A phenylalanine on a helix of the target, an Hpt domain-containing protein from Mesonia, lies where the CDR2 and CDR3 loops of a nanobody binder meet. Nonpolar side chains and several acidic ones make up much of the surrounding site.

Target sequence: MKLYNLDDVREMAAGDSDFIKEIVHAFLEEVPIDITQLYEAVQNENKPMVYAIAHKVKPNLQLFGLGLSHEIKQLEGWGKEQESYREDEILAIARRVKDTVLMATEALHKELD

Starting nanobody: QVQLVESGGGLVQAGGSLRLSCAASRRSFSSYVNAWFRQAPGKEREFVAKIGGPGDKRTYGDSVKGRFTISRDKGKNTVYLQMDSLKPEDTAVYYCAARSLLLWPSGNTEYQYWGQGTQVTVSS

Here is the predicted structure of the unmutated complex.
Amino acid sequence: MKLYNLDDVREMAAGDSDFIKEIVHAFLEEVPIDITQLYEAVQNENKPMVYAIAHKVKPNLQLFGLGLSHEIKQLEGWGKEQESYREDEILAIARRVKDTVLMATEALHKELD
Amino acid sequence: QVQLVESGGGLVQAGGSLRLSCAASRRSFSSYVNAWFRQAPGKEREFVAKIGGPGDKRTYGDSVKGRFTISRDKGKNTVYLQMDSLKPEDTAVYYCAARSLLLWPSGNTEYQYWGQGTQVTVSS
């Protein structure tokens, strides 16, 4: 099972391999930091922060094909208080998102080498 | 995060040339779209030029096309704006800006980082 899918990145780049590398580098530098902060915000029940970060990273998680569209929308909805979840439930969702992103990051690093 | 510092502004006669530089602190420009904007007194901030994205594409505002050239040296983390055939109407504070390539898929065109600005004055 693939941890990520670069088809959307490739389409956006119109076959420009240097641009693909630049986008992947940006993802590797920025998204793991954002996802770690998202998880911490969930732990702290900082709903405005959860919404802000989930909304920010959502298009990037979709662009890299991480299969997290449902989970990130759950976090977004909880953060703007449109959805209710038990504490253990929302933490598990946040953990799954964080773990998946970090695993994808590791795989992407190997592909760039 | 990313600090941008412009240089190269000054006073020049109409028809003259200036080259602006924008240096980034500590971080690489490879993951960014870089741009120049300008703002004359009493006017809204105007797009001048940008570089980045697929093919490292260069795009210019209509008022400067053919006279200004944007370029960058990714190894030096420096963006340049070569301004030729300067007119009094080019008088403005010029700002360097940068945005992450990750904003591309969202359609968000806002720039995340801005320099302090450098004054360009073109006398008639």

The structures and binding effects described here come from computation, and none is an experimental measurement. Each step makes a mutation in the baseline, meaning the best binder so far.

Step 1 makes P54A in CDR2, where the proline rests against the target's Phe19. The resulting binder is predicted to match the baseline, which stays in place. Alanine still reaches Phe19. The binder's Leu103 picks up target Pro59, Asn60 and Leu63, while contacts with target Met12, Asp16 and Ile23 disappear, so gains and losses may cancel.

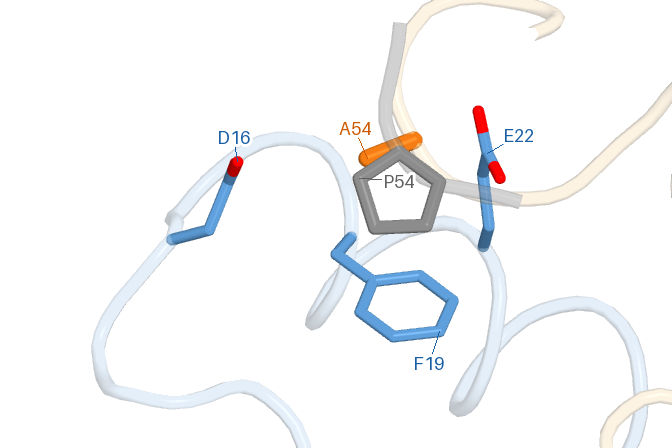
P54A near target Asp16, Phe19 and Glu22, with the old binder laid onto the new pose, the old side chain gray, the new one orange and target residues blue. Here and below, any dashes link polar atoms that lie close in one sampled model; the text follows the consensus of the predictions, so the two can differ.

Step 2, L102R, replaces a CDR3 leucine that lies against the target's Ala26, Phe27, Glu30 and Asn60. Relative to the baseline, it weakens the predicted association. No reliable pose emerges, but a long, charged side chain plausibly suits this partly nonpolar spot poorly, even with a glutamate nearby.

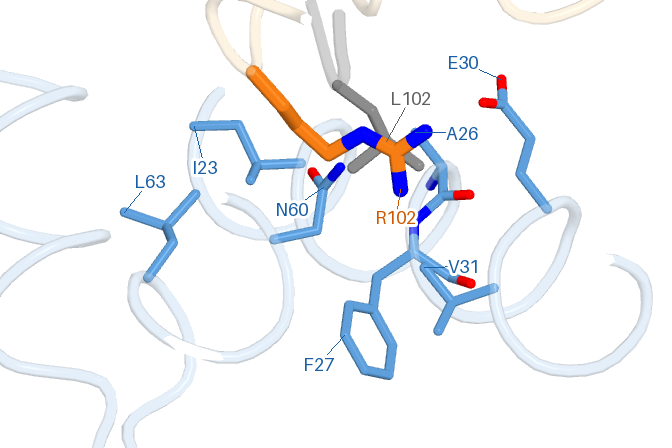
L102R with target Ala26, Phe27, Glu30 and Asn60.

Step 3 tries L102F at the same leucine, beside the target's Phe27. This variant's affinity is estimated to be lower than the baseline's. Its placement is uncertain, though the result suggests that being nonpolar is not enough here and that shape matters too.

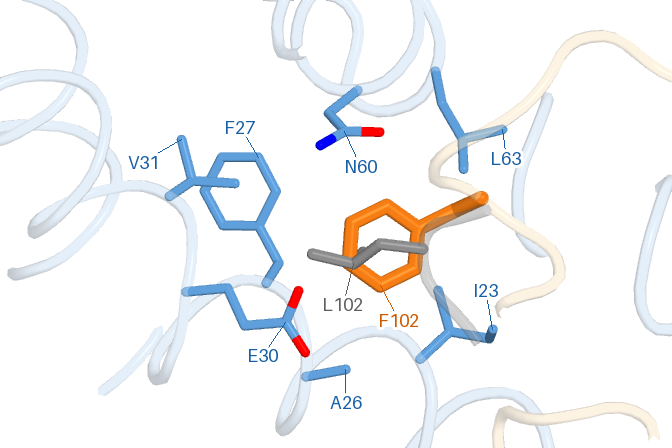
L102F among target Ile23, Ala26, Phe27 and Asn60.

Step 4 is P105V, at a CDR3 proline touching the target's Leu63. Modelled binding is stronger, and P105V enters the baseline. Valine keeps Leu63 and adds target Met12, although the binder's Trp104 loses Met12 and its Leu101 loses target Ile23. The branched side chain may cover this nonpolar patch better than the proline ring does.

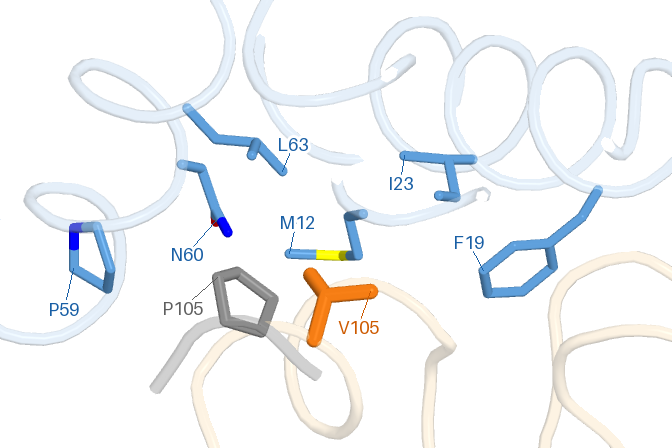
P105V with target Met12, Pro59 and Leu63.

Step 5 introduces G53R in CDR2, where the glycine only grazes the target's Phe19. The mutation is predicted to weaken binding. There is no dependable structure to interpret, but the loop may lack room for a large side chain.

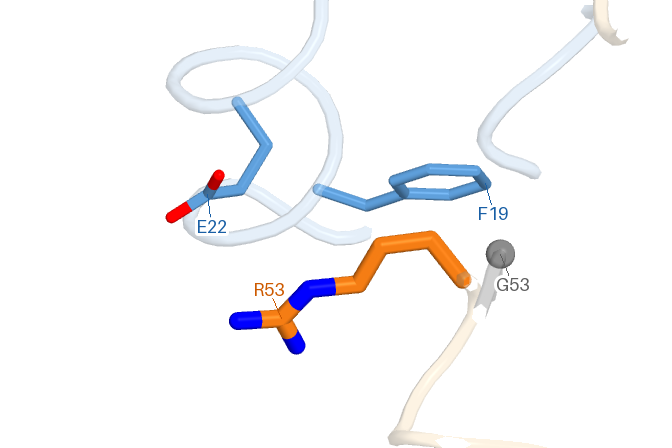
G53R near target Phe19 and Glu22.

Step 6 makes F29I at a CDR1 residue with no consistent target contact. This binder is predicted to outperform the baseline and takes its place. Isoleucine makes no lasting contact either, but the binder's Leu101 and Leu102 now touch target Ile23, and the Leu102 backbone hydrogen-bonds to target Asn60. The effect is probably indirect, through how the loops settle.

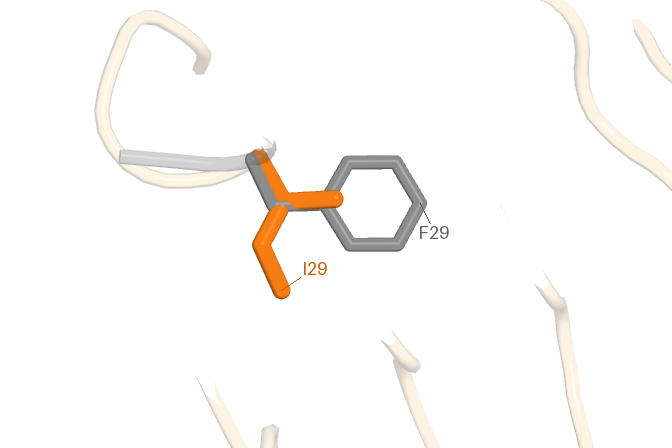
F29I, with no target residue close enough to draw.

Step 7, P54F, changes the CDR2 proline, which by now touches the target's Ala13 as well as Phe19. The computed association weakens greatly. Phenylalanine reaches target Ala13, Ala14, Asp16 and Phe19, but the backbone hydrogen bonds from binder Gly55 to target Asp16 and from binder Leu102 to target Asn60 are lost, as is Leu102's contact with target Ile23. The larger ring may gain its contacts by displacing the loops.

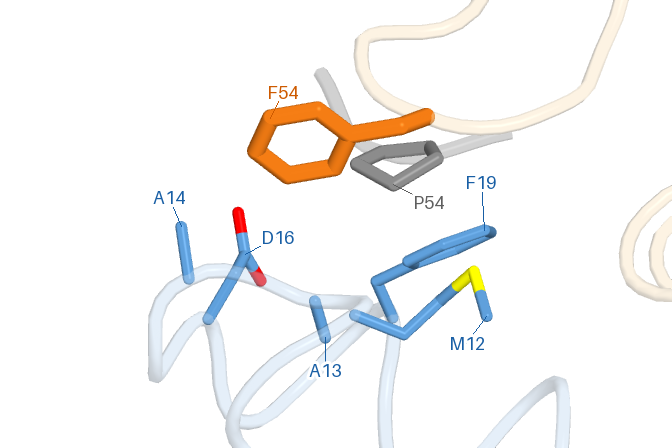
P54F with target Ala13, Ala14, Asp16 and Phe19.

Step 8 is W104L, at a CDR3 tryptophan now resting on the target's Phe19. Affinity is estimated to be far higher than the baseline's, and the mutation is carried forward. Leucine touches both Met12 and Phe19 of the target, and the binder's Val105 takes over from its Ser106 against target Pro59. A smaller aliphatic side chain seems to fit this nonpolar surface better than the broad indole.

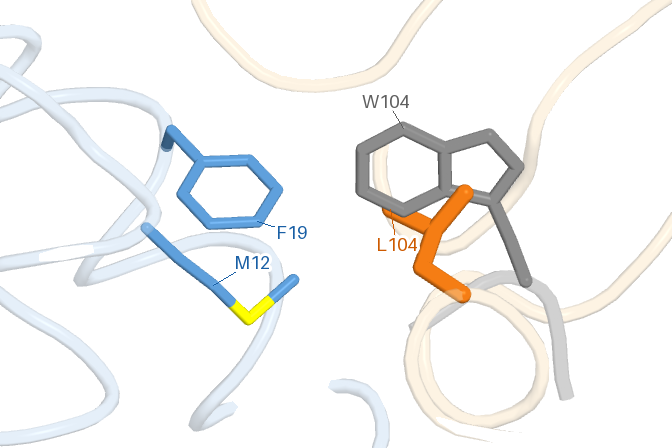
W104L beside target Met12 and Phe19.

Step 9 repeats P54A on the current baseline, where the proline contacts the target's Ala13 and Phe19. Predicted binding is far weaker. Alanine retains only Phe19, and CDR3 loses the Leu102 hydrogen bond to target Asn60, the Leu104 contact with target Met12 and the Val105 contact with target Pro59. The same mutation is neutral in step 1, so the proline's shape or stiffness may matter more once the surrounding interface has changed.

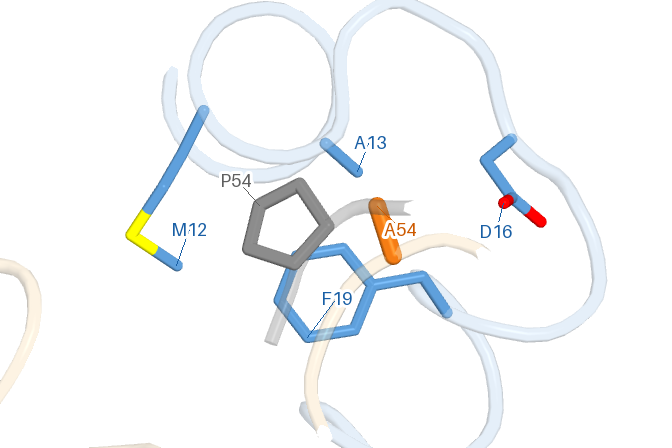
P54A with target Met12, Ala13, Asp16 and Phe19.

Step 10 makes L101F in CDR3, where the leucine sits against the target's Phe19, Glu22 and Ile23. This binder is expected to fall far short of the baseline. Its pose cannot be assigned with confidence, so crowding of the helix by the rigid ring is only a possible explanation.

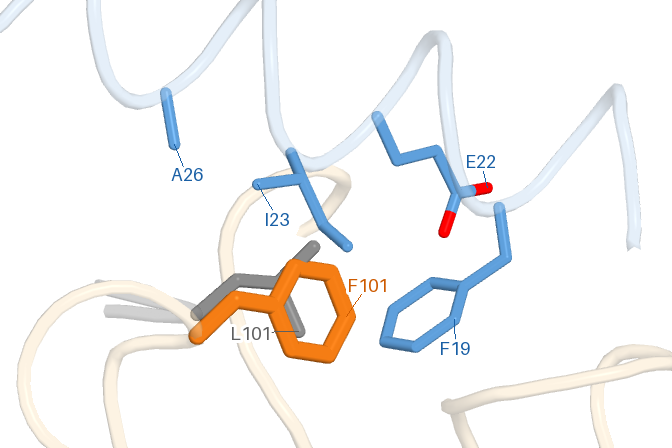
L101F near target Phe19, Glu22, Ile23 and Ala26.

Step 11, Y32F, removes the hydroxyl from a CDR1 tyrosine that has no stable contact with the target. It strengthens the modelled association and joins the baseline. Phenylalanine likewise forms no steady contact, but the binder's Arg27 gains packing and a salt bridge with target Glu30. A small rearrangement of CDR1 may be responsible.

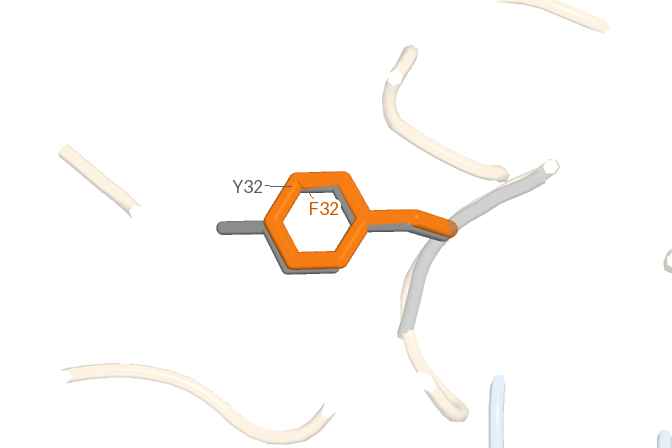
Y32F, with no target residue within drawing distance.

Step 12 tries R27Y at that CDR1 arginine, which lies along the target's Glu29 and Glu30 and forms salt bridges with both. Estimated affinity is far lower than the baseline's. Tyrosine keeps only packing against Glu29. Elsewhere the binder loses contacts with target Met12, Ala13 and Ile23, while its Ser106 regains target Pro59. The missing charge pairing is the likely main cost.

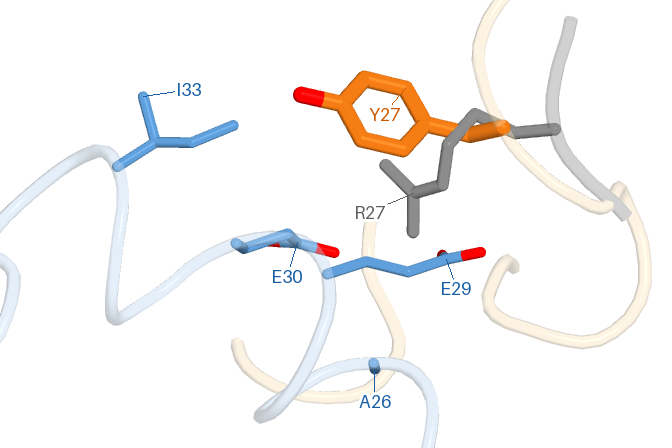
R27Y with target Ala26, Glu29, Glu30 and Ile33.

Step 13 is S31T, at a CDR1 serine that touches the target's Ala26 and hydrogen-bonds to its Glu29. Computed binding is about equivalent, so serine stays. Threonine contacts target His25 and Ala26, but Glu29 loses both the hydrogen bond and its salt bridge with binder Arg27. Extra packing may offset the lost polar interactions.

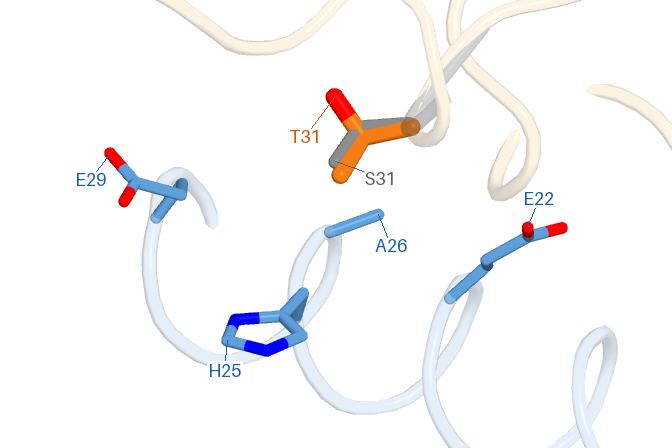
S31T near target His25, Ala26 and Glu29.

Step 14 introduces G53I at the CDR2 glycine, which lightly brushes the target's Asp16 and Phe19. It is predicted to weaken binding sharply. Isoleucine scarcely meets Phe19, and the binder loses Ser30's contact with target Glu22, Pro54's with target Ala13 and Gly55's hydrogen bond to Asp16. Together with G53R, this suggests that the loop needs glycine's small size or backbone freedom.

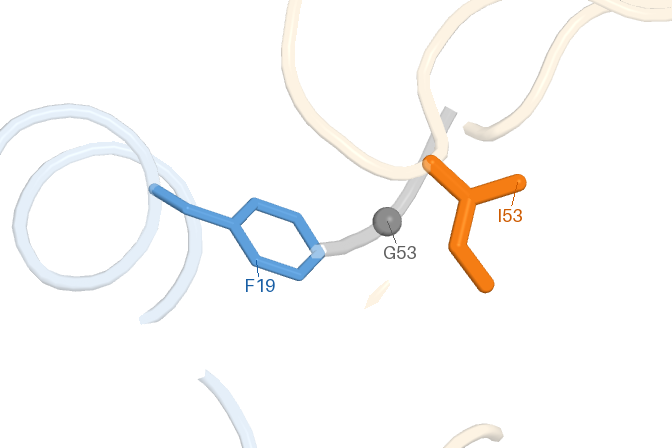
G53I beside target Phe19.

Step 15 makes R27K, keeping a positive charge where the binder's arginine pairs with target Glu29 and Glu30. This binder is predicted to underperform the baseline. Lysine makes only glancing contact with either glutamate, so arginine's longer reach and broad guanidinium group probably matter along with its charge.

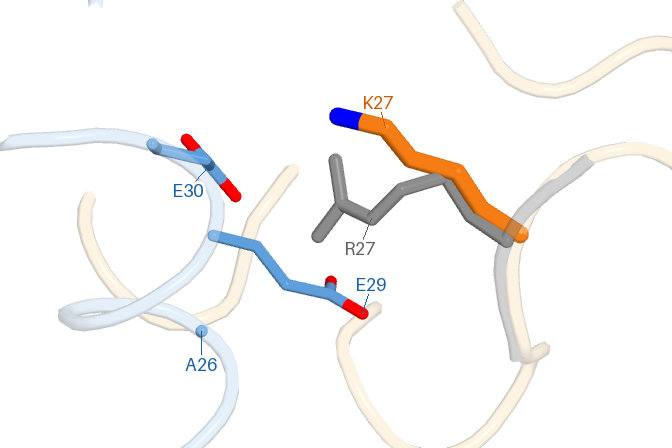
R27K with target Ala26, Glu29 and Glu30.

Step 16, L102Y, alters the CDR3 leucine that now touches the target's Ile23, Ala26, Phe27, Glu30 and Asn60, with a backbone hydrogen bond to Asn60. The predicted association is much weaker. Tyrosine adds target Val31 and Asp34, hydrogen-bonding to the latter, but gives up Ile23, and binder Leu104 loses target Met12. As with phenylalanine and arginine, the side chain may be too bulky, and the new hydrogen bond does not appear to compensate.

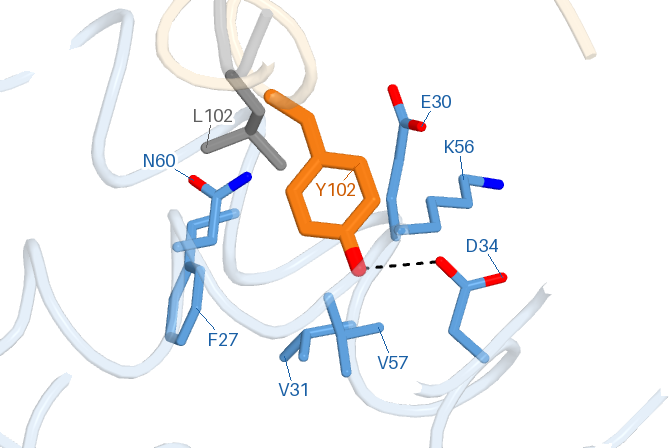
L102Y among target Phe27, Glu30, Val31, Asp34 and Asn60.

Step 17 tries L102M at the same leucine, with the same starting contacts. Affinity is estimated to be close to the baseline's, and leucine is retained. Methionine touches the same target residues, although the backbone hydrogen bond goes and binder Leu104 and Val105 both lose target Met12. A flexible nonpolar chain of similar size apparently fits where the larger residues do not.

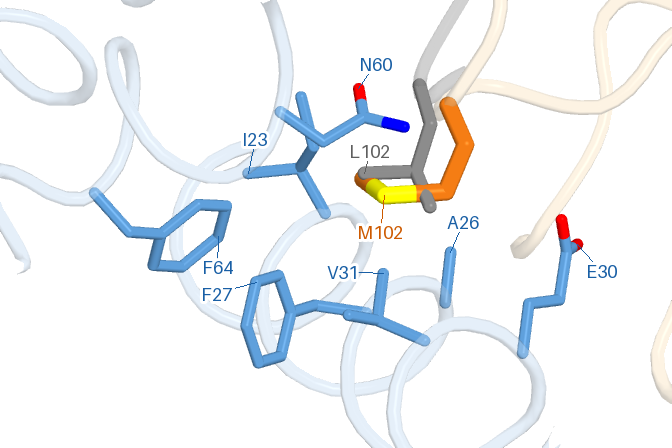
L102M with target Ile23, Ala26, Phe27, Glu30 and Asn60.

Step 18 is S100N, at a CDR3 serine that hydrogen-bonds to the target's Glu30. Modelled binding is weaker than the baseline's. Asparagine keeps a hydrogen bond and also presses against Glu30, while binder Arg27 stops packing against that glutamate. The larger amide may compete with the arginine for space.

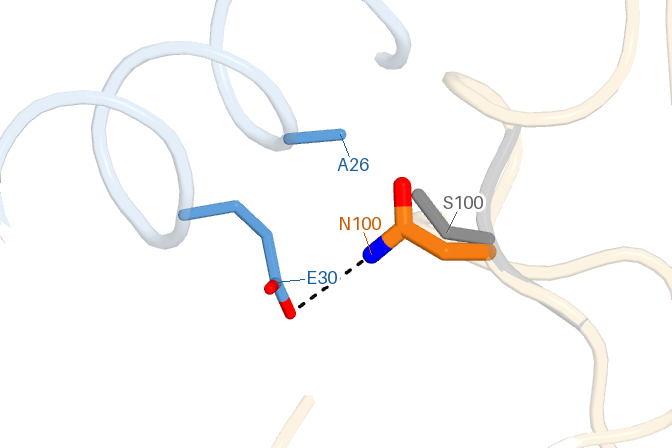
S100N near target Ala26 and Glu30.

The best design is the baseline reached at step 11, carrying F29I, Y32F, W104L and P105V. It is predicted to bind far better than the starting nanobody, and its interface is modelled with confidence.

Final sequence: QVQLVESGGGLVQAGGSLRLSCAASRRSISSFVNAWFRQAPGKEREFVAKIGGPGDKRTYGDSVKGRFTISRDKGKNTVYLQMDSLKPEDTAVYYCAARSLLLLVSGNTEYQYWGQGTQVTVSS

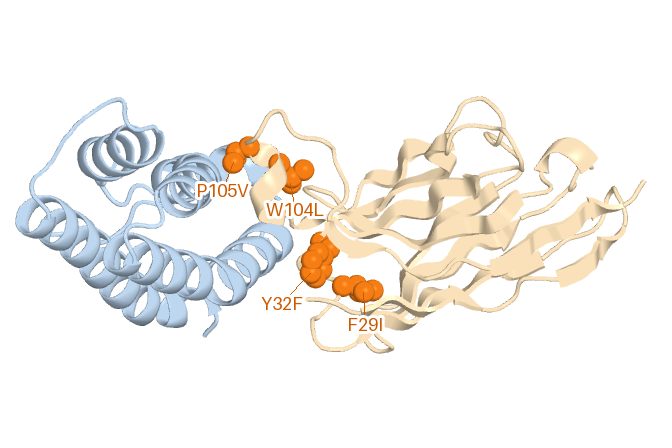
The whole final complex, with the target pale blue, the binder pale orange and the side chains changed by F29I, Y32F, W104L and P105V as orange spheres.

Against this target, the predictions favor medium-sized aliphatic side chains in the binder's CDR3. Leu101 covers target Phe19, Glu22 and Ile23, while Leu102 fits among target Ile23, Ala26, Phe27, Glu30 and Asn60, where methionine is also tolerated. The binder's Leu104 and Val105 share target Met12 and extend over its Phe19, Pro59 and Leu63. In CDR2, the preference is for Gly53 and Pro54, with the Gly55 backbone hydrogen-bonded to target Asp16.

The target's glutamates favor polar partners from the binder: Arg27 pairs with Glu29 and Glu30, the small hydroxyls of Ser31 and Ser100 hydrogen-bond to them, and framework Lys74, never varied, pairs with Glu22. Threonine is tolerated at binder position 31, and the nonpolar Ile29 and Phe32 of CDR1 seem to help indirectly. The predictions argue against aromatic rings at binder positions 54, 101, 102 and 104, large side chains at 53, arginine at 102, asparagine at 100, lysine or tyrosine at 27, and alanine at 54 once the surrounding contacts are in place.